The target is a pterin-binding domain-containing protein from Falsigemmobacter faecalis, possibly just one domain of it. The site is a largely hydrophobic sheet surface flanked by helices, with extended backbone near both ends of the chain. Every structure and binding effect described here is computed, not measured.

Target sequence: MHWKSRKDITMELGFIGLGRMGGNMVRRLSKAGHQCHVHSANQTTREALAKEVGTVSYADIGSLVAALAAPRVVWLMVPAGEVTEQVLTELGQLCTSGDIIIDGGNSHFKESVARAQVLAAKGIHMVDCG

Starting binder, 89 residues: MRKLIKRFNLRFISFGADANIDIYRTGNKIYVVVETLRDDEPDEEEVLRILTVITAFVLLFLDKVDIDLDDIDEIIFELEGEEYRIPLE

Predicted complex (target, then binder):
Amino acid sequence: MHWKSRKDITMELGFIGLGRMGGNMVRRLSKAGHQCHVHSANQTTREALAKEVGTVSYADIGSLVAALAAPRVVWLMVPAGEVTEQVLTELGQLCTSGDIIIDGGNSHFKESVARAQVLAAKGIHMVDCG
Amino acid sequence: MRKLIKRFNLRFISFGADANIDIYRTGNKIYVVVETLRDDEPDEEEVLRILTVITAFVLLFLDKVDIDLDDIDEIIFELEGEEYRIPLE
């Protein structure tokens, strides 16, 4: 008898950046039972979303990373450029070997490669959509 | 019937490893066929991380093409001959 096995997956992940897209993802995933740990610089935004969907928001990136069990997956939905660079610098100081950072807002491939190399020296992996 | 709505390649920047991703839609389900371009089989922890990563890009794509996430019940991944379900409701 041939039978495909199917495994239900519940994700635990960090979200940094709660604009329209990040917020929509957090709402849908949280209501489906995935464990989301959320941060955005705007206090009103992160607290309103956390209350709406019953998830935990964090006032800073350090608290978010500390709450996630390693190895971590962190989704970045922040504006490209200086904001992304500041967040990645901070994550590089806080994350550990085996952690994965997904940059959902960065479309500049060359800068992504250079940044990924710096993080890779620490065993922190960035993923880009080719 | 499944309808192919997107084909793309996903690269792990720090590793140089690739996966080919085909996204299909059938009703309220998103079906994702993953072909990894590596010689070894991922263990269960690696699979979970791969699926979590790919889920992010699937959701980004769905939003980009104005597919309302409220209309999608689940994402079903096919990877290495196994099926994995990411619930969305």
């Amino acid at each position: 008898m041939h039978w495909k096995s199917r495994k239900d997956i519940t994700m635990e992940l960090g979200f940094i950046g709660l604009g329209r897209m990040g917020g929509n993802m957090v709402r849908r995933l949280s209501k489906a039972g995935h464990q989301c740990h959320v941060h955005s610089a705007n206090q009103t935004t992160r607290e309103a979303l956390a209350k709406e969907v019953g998830t935990v928001s964090y006032a800073d990136i350090g608290s978010l990373v500390a709450a996630l069990a390693a190895p971590r997956v962190v989704w970045l939905m922040v504006p490209a450029g200086e904001v992304t660079e500041q967040v990645l610098t901070e994550l590089g100081q806080l994350c550990t070997s085996g952690d994965i950072i997904i940059d959902g807002g960065n479309s500049h491939f060359k800068e992504s490669v250079a940044r990924a190399q710096v993080l890779a020296a620490k065993g922190i992996h960035m993923v880009d959509c080719g | 019937m499944r309808k192919l709505i997107k084909r793309f390649n996903l690269r792990f920047i720090s590793f140089g490893a690739d996966a080919n991703i085909d996204i299909y839609r059938t009703g309220n389900k998103i079906y994702v066929v993953v072909e990894t371009l590596r010689d070894d089989e991922p263990d269960e922890e690696e699979v979970l991380r791969i699926l979590t990563v790919i889920t992010a890009f699937v959701l980004l794509f769905l939003d980009k093409v104005d597919i309302d996430l409220d209309d999608i019940d689940e994402i079903i991944f096919e990877l290495e001959g196994e099926e994995y379900r990411i619930p969305l409701e």

The binder lays its first helix across the sheet, pairs its first and fifth strands with the target's backbone, and meets target Arg28 with its loops. All substitutions are in the binder. Each variant is built on the working design, the best so far, which changes only when a variant improves on it.

## Variant 1

What is the verdict on asparagine 9 to valine, glutamate 44 to glutamine and proline 87 to phenylalanine: tighter, looser or the same?

Result: About the same predicted binding. Binder positions 9 and 87 keep their hydrogen bonds to target Gly130 and His34, which use backbone atoms that any side chain leaves in place. Position 44 still only grazes the target.

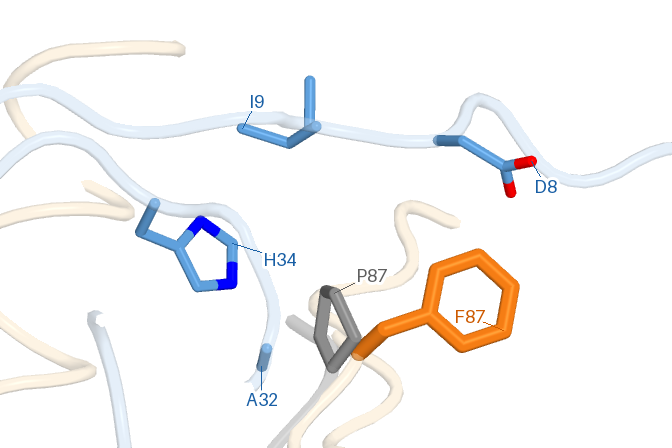
Proline 87 to phenylalanine near target Asp8 and His34, with the old side chain gray, the new one orange and target residues blue. In every panel, a dashed line is a polar contact in that particular model; some don't hold up in repeat predictions, and the text doesn't count them.

## Variant 2

Do phenylalanine 15 to tyrosine, alanine 56 to serine and aspartate 70 to glutamate push affinity up or down?

Result: Neither, the prediction suggests. Binder Tyr15 adds a hydrogen bond to target His125, and Glu70 bridges to target Lys31 as well as Arg28. On the helix, Ser56 hydrogen-bonds to target Trp75 but loses Ile102. New polar contacts may merely repay the cost of shedding water.

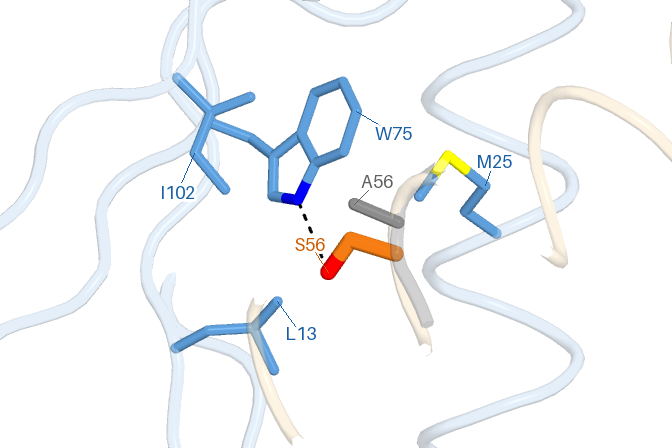
Alanine 56 to serine near target Trp75 and Ile102.

## Variant 3

Would you expect weaker binding from leucine 69 to isoleucine, leucine 88 to glutamate and glutamate 89 to methionine?

Result: Yes, weaker binding is predicted. Binder loop position 69 stops resting against target Arg28, and position 88 loses its backbone hydrogen bond to that arginine. Met89 picks up both kinds of contact, apparently without making up the loss.

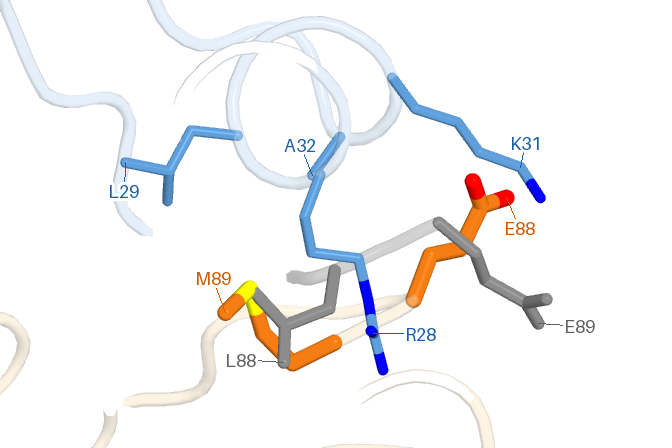
Leucine 88 to glutamate and glutamate 89 to methionine near target Arg28, Lys31 and Ala32.

## Variant 4

Is binding tighter, looser or the same with glutamate 44 to histidine and glutamate 45 to glutamine?

Result: Much the same, as modelled. Binder position 44 loses a glancing contact with target Lys7, and position 45 eases away from target Pro71. This end of the helix seems peripheral.

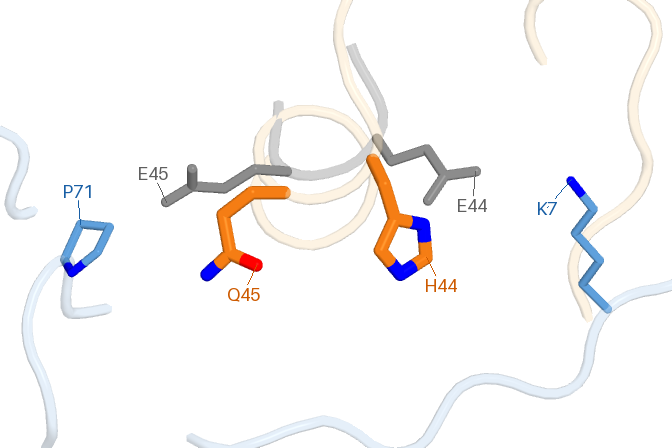
Glutamate 44 to histidine and glutamate 45 to glutamine near target Lys7 and Pro71.

## Variant 5

Which way do glutamate 83 to isoleucine and arginine 85 to isoleucine move affinity?

Result: Neither way, by prediction. The binder's fifth strand gives up salt bridges to target Lys4, Arg6 and Asp8 but stays paired with the backbone of Lys7 and Ile9. Isoleucine suits strands, and the pairing probably matters more than the charges.

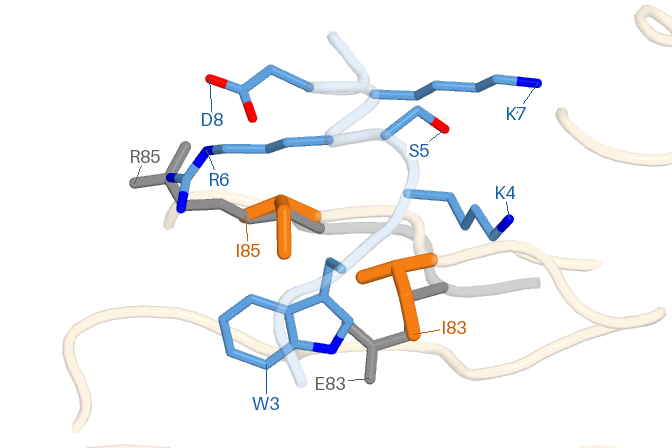
Glutamate 83 and arginine 85, each changed to isoleucine, beside target Trp3 through Asp8.

## Variant 6

Should asparagine 9 to serine with glutamate 45 to valine bind less well than the working design?

Result: No, comparable binding is expected. Binder Ser9 loses the backbone bond to target Gly130, and Val45 only brushes target Pro71. Both contacts appear dispensable.

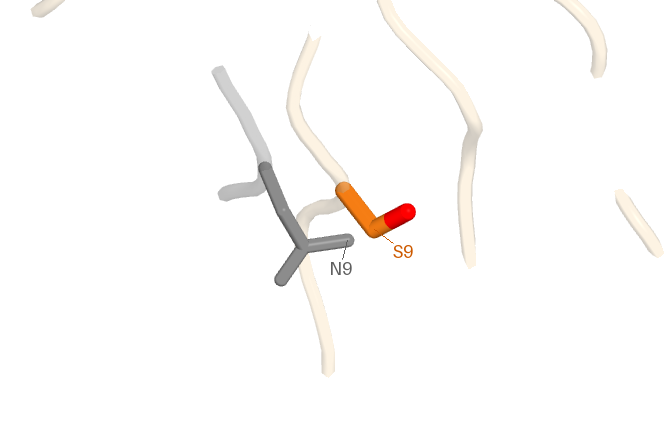
Asparagine 9 to serine, with no target residue near enough to draw.

## Variant 7

What is your call on leucine 10 to tyrosine, glutamate 45 to lysine and leucine 88 to glutamine?

Result: Looser predicted binding. In the binder's first strand, Tyr10 keeps target Val127 but loses Cys129, and nearby Ile13 separates from target Met126. Lys45 and Gln88 lose their hold on target Pro71 and Arg28, respectively. No single loss can take the blame.

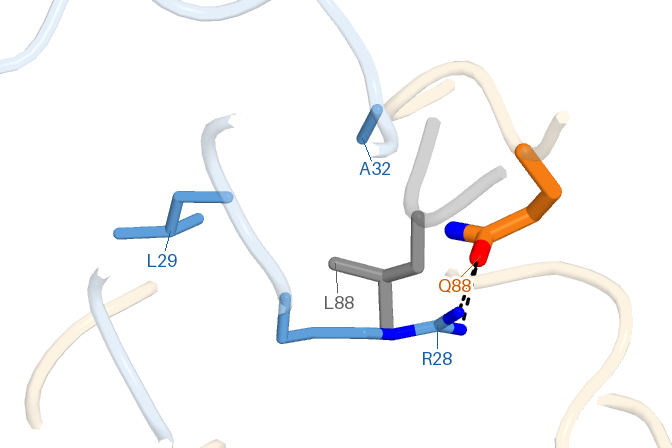
Leucine 88 to glutamine near target Arg28, Leu29 and Ala32.

## Variant 8

Does affinity rise or fall with phenylalanine 15 to alanine and leucine 88 to asparagine?

Result: It is predicted to fall. Binder Ala15 hardly reaches target His125. Asn88 touches target Arg28 without the old backbone bond, while binder Leu69, Asp70 and Ile72 lose their polar links to it. Leu88 may help organize the loops around that arginine, though it never changes alone.

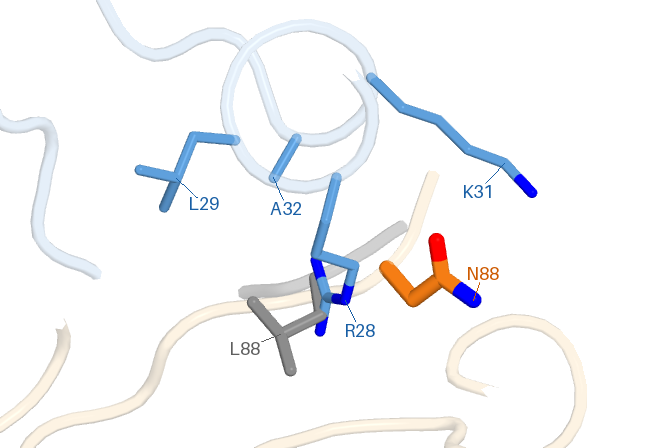
Leucine 88 to asparagine near target Arg28, Leu29 and Lys31.

## Variant 9

Would you anticipate weaker binding from phenylalanine 57 to asparagine and glutamate 78 to valine?

Result: No, the prediction is about level. On the binder's helix, Asn57 keeps target Cys129 but loses Ile102 and Val127, while Val78 drops a salt bridge to target Lys4. The contacts do not explain why these losses cost so little.

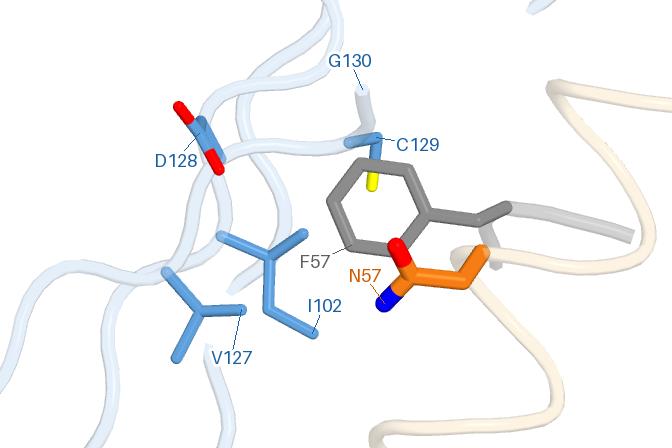
Phenylalanine 57 to asparagine near target Ile102, Val127 and Cys129.

## Variant 10

Tighter, looser or the same for asparagine 9 to phenylalanine and glutamate 78 to aspartate?

Result: About the same computed binding. Binder Phe9 preserves the backbone bond to target Gly130, and the shorter Asp78 loses target Lys4. Neither original side chain seems essential.

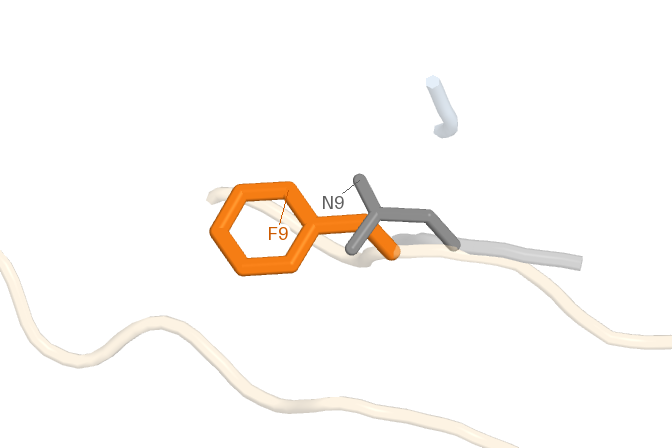
Asparagine 9 to phenylalanine, with no target residue within drawing range.

## Variant 11

Do isoleucine 13 to lysine, phenylalanine 15 to aspartate and valine 53 to glutamine raise or lower affinity?

Result: They lower predicted affinity. Binder Ile13 lay against target Ala116, Met126 and Asp128, and Phe15 against His125, but neither charged replacement makes steady contact. Gln53 keeps target Ile100 and loses Ile102 and Val127. Polar groups probably fit this greasy surface poorly.

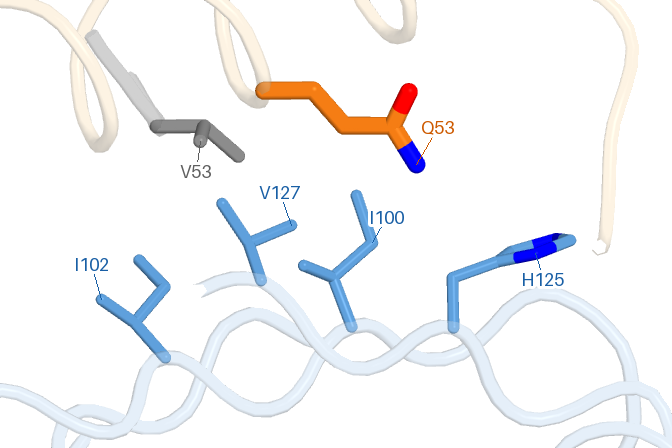
Valine 53 to glutamine near target Ile100, Ile102 and Val127.

## Variant 12

Should phenylalanine 15 to tyrosine with aspartate 73 to glutamate weaken binding?

Result: No, similar binding is expected. Binder Tyr15 retains an aromatic ring against target His125, and loop position 73 has no lasting target contact either way.

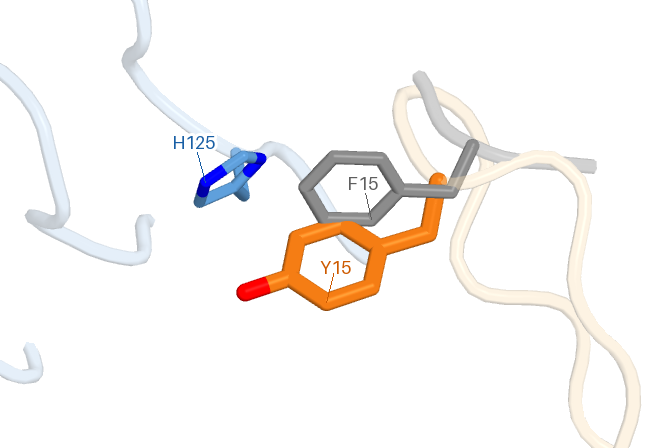
Phenylalanine 15 to tyrosine beside target His125.

## Variant 13

What is the verdict on serine 14 to alanine, arginine 49 to aspartate and aspartate 63 to glutamine?

Result: Tighter predicted binding, so all three substitutions enter the working design. Binder Gln63 trades a salt bridge with target Arg20 for hydrogen bonds to Asn24 and the Met21 backbone, and its longer, neutral side chain may suit that spot. Ala14 touches target His125 without the former hydrogen bond, and Asp49 keeps Ile100 while releasing Pro71 and Gly98. The credit belongs to the set.

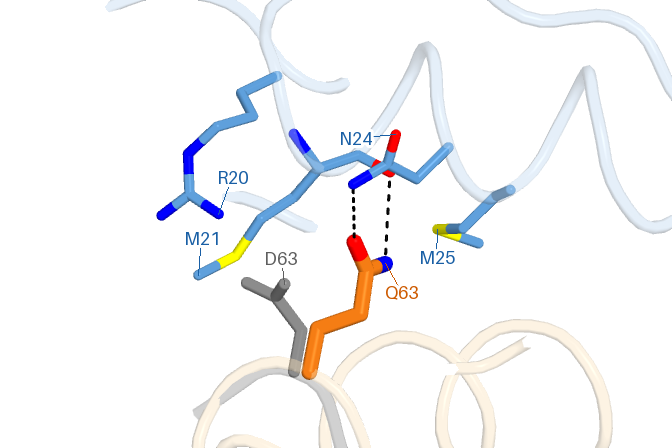
Aspartate 63 to glutamine near target Arg20, Met21 and Asn24.

## Variant 14

Up or down for affinity with phenylalanine 15 to leucine and leucine 59 to valine?

Result: Far down, by prediction. Binder Leu15 leaves target His125 for Ile100. Val59 keeps target Met25 but exchanges Leu29 for Trp75, and binder Phe8 and Leu10 lose target Cys129. Valine is shorter and less comfortable in a helix, which may matter, though the two effects cannot be separated.

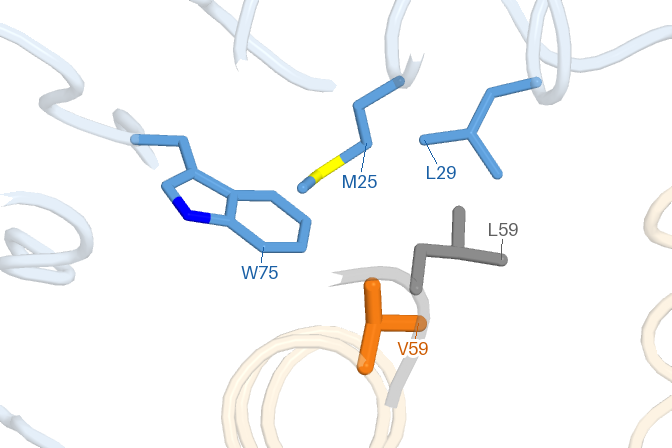
Leucine 59 to valine near target Met25, Leu29 and Trp75.

## Variant 15

Would you expect lysine 29 to glutamate with glutamate 78 to arginine to bind less well?

Result: No, better binding is predicted, and both substitutions are carried forward. Neither strand position steadily touches the target in the working design or the variant. Elsewhere, binder Ile13 gains target Phe109 and Met126, and Ala14 gains Ala116. The effect seems indirect, and the contacts do not reveal its cause.

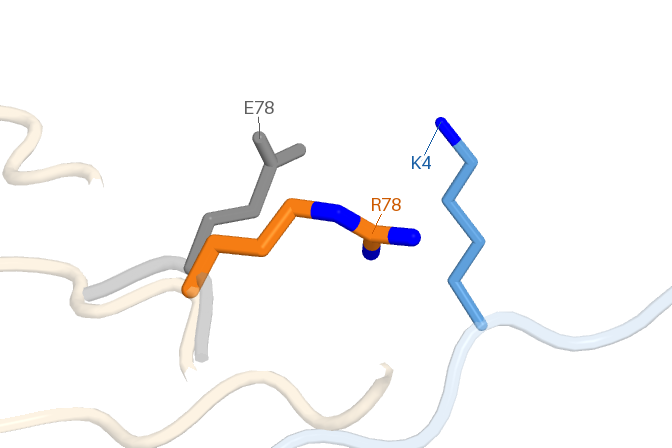
Glutamate 78 to arginine, shown with target Lys4.

## Variant 16

Tighter, looser or the same with valine 32 to glycine, threonine 52 to arginine and leucine 60 to asparagine?

Result: Much looser predicted binding, in a shifted pose. Binder Arg52 keeps target Met11 but loses Leu13 and Val73, Asn60 keeps Trp75 but loses Met21, and first-strand bonds to target Asp128 and Gly130 break. Bulky charge probably suits this hydrophobic patch badly. Gly32, away from the interface, may also destabilize its strand.

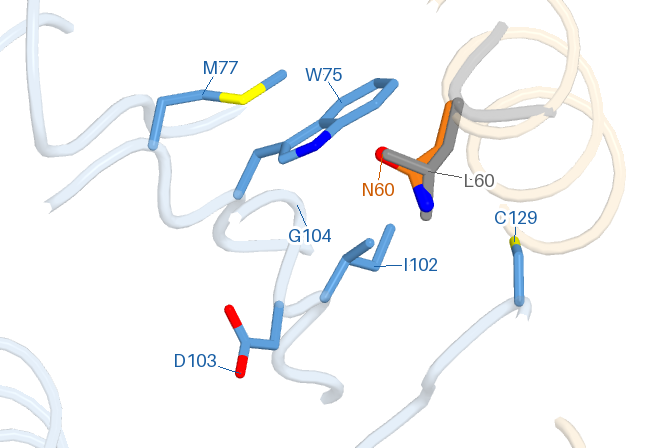
Leucine 60 to asparagine near target Trp75, Met77 and Ile102, with the old binder laid onto the new pose.

## Variant 17

Which way do isoleucine 13 to serine and isoleucine 86 to valine push affinity?

Result: Down, as modelled, and the pose moves. Binder Ser13 loses target Phe109, Ala116, Met126 and Asp128, making only a backbone bond to His125, and the first strand's bonds to Asp128 and Gly130 go too. Val86 keeps target Ile9 and Met11, so position 13 is the likelier cause.

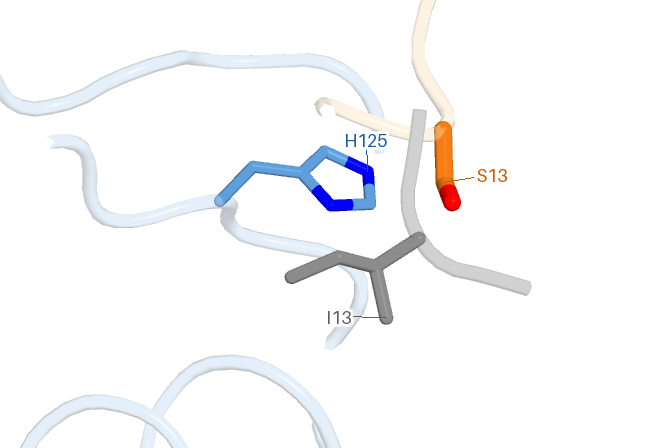
Isoleucine 13 to serine near target His125, with the old binder laid onto the new pose.

## Variant 18

Should phenylalanine 8 to methionine, phenylalanine 15 to asparagine and alanine 56 to leucine weaken binding?

Result: No, comparable binding is anticipated. Binder Met8 still touches target Cys129. Asn15 trades broad packing for a hydrogen bond to target His125, while Leu56 reaches beyond target Trp75 to the target's Leu13, Phe15 and Met25. Gains and losses may cancel.

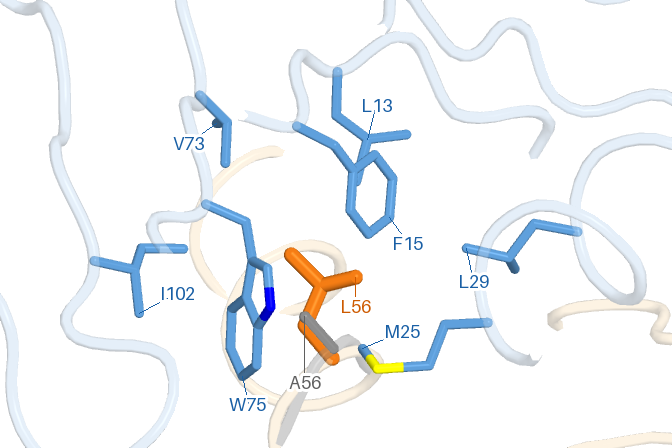
Alanine 56 to leucine among target Leu13, Phe15, Met25 and Trp75.

## Variant 19

What is your call on phenylalanine 8 to tryptophan, asparagine 9 to leucine and arginine 11 to leucine?

Result: Far looser predicted binding, with no reliable placement of the binder. Its Phe8 had touched target Cys129, and Arg11 held target Asp128 by both backbone and salt bridge. Position 9 has tolerated hydrophobic residues, so the bulkier ring or the lost charge is the more plausible cause.

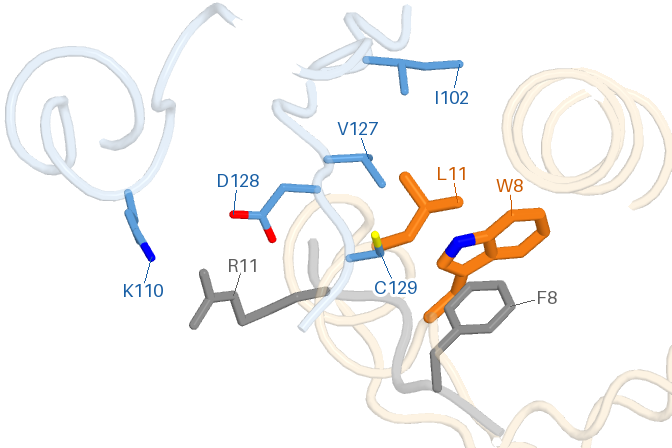
Phenylalanine 8 to tryptophan and arginine 11 to leucine near target Asp128 and Cys129, with the variant laid onto the earlier pose.

## What the target wants

The best design is variant 15, which carries serine 14 to alanine, lysine 29 to glutamate, arginine 49 to aspartate, aspartate 63 to glutamine and glutamate 78 to arginine. It is predicted to bind far better than the start, with a confidently modelled interface.

Final binder: MRKLIKRFNLRFIAFGADANIDIYRTGNEIYVVVETLRDDEPDEEEVLDILTVITAFVLLFLQKVDIDLDDIDEIIFRLEGEEYRIPLE

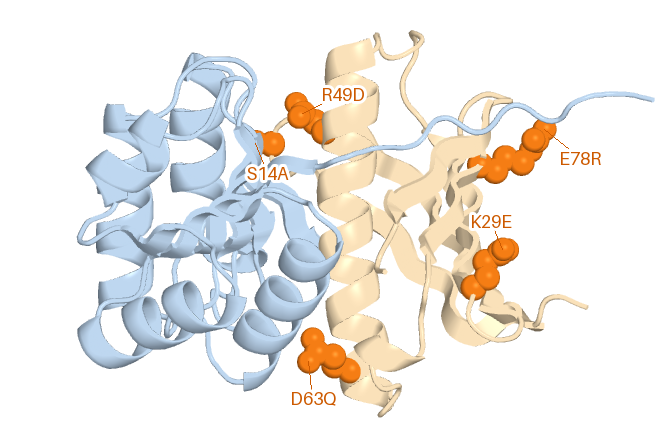
The final complex, with the target pale blue, the binder pale orange and side chains that differ from the start as orange spheres.

The predictions favor a binder strand paired along target Met126 to Gly130, with Arg11 facing Asp128 and hydrophobic Ile13 as an anchor. They favor a largely nonpolar helix face on the sheet, with compact Thr52 and Val53 and leucines at 59 and 60, edged by Gln63 hydrogen-bonding to target Asn24. Binder Leu69, Asp70, Ile72 and Leu88 surround target Arg28, and the fifth strand seems to need its backbone pairing more than its charges.

Binder positions 9, 44, 56 and 57 look forgiving, and position 15 fares best when its ring or a hydrogen bond engages target His125. Because substitutions came in groups, the warnings are inferences: the predictions disfavor polar replacements at 13, 53, 60 and 88, bulky charge at 52, a shorter side chain at 59, and enlarging Phe8 while removing the charge of Arg11.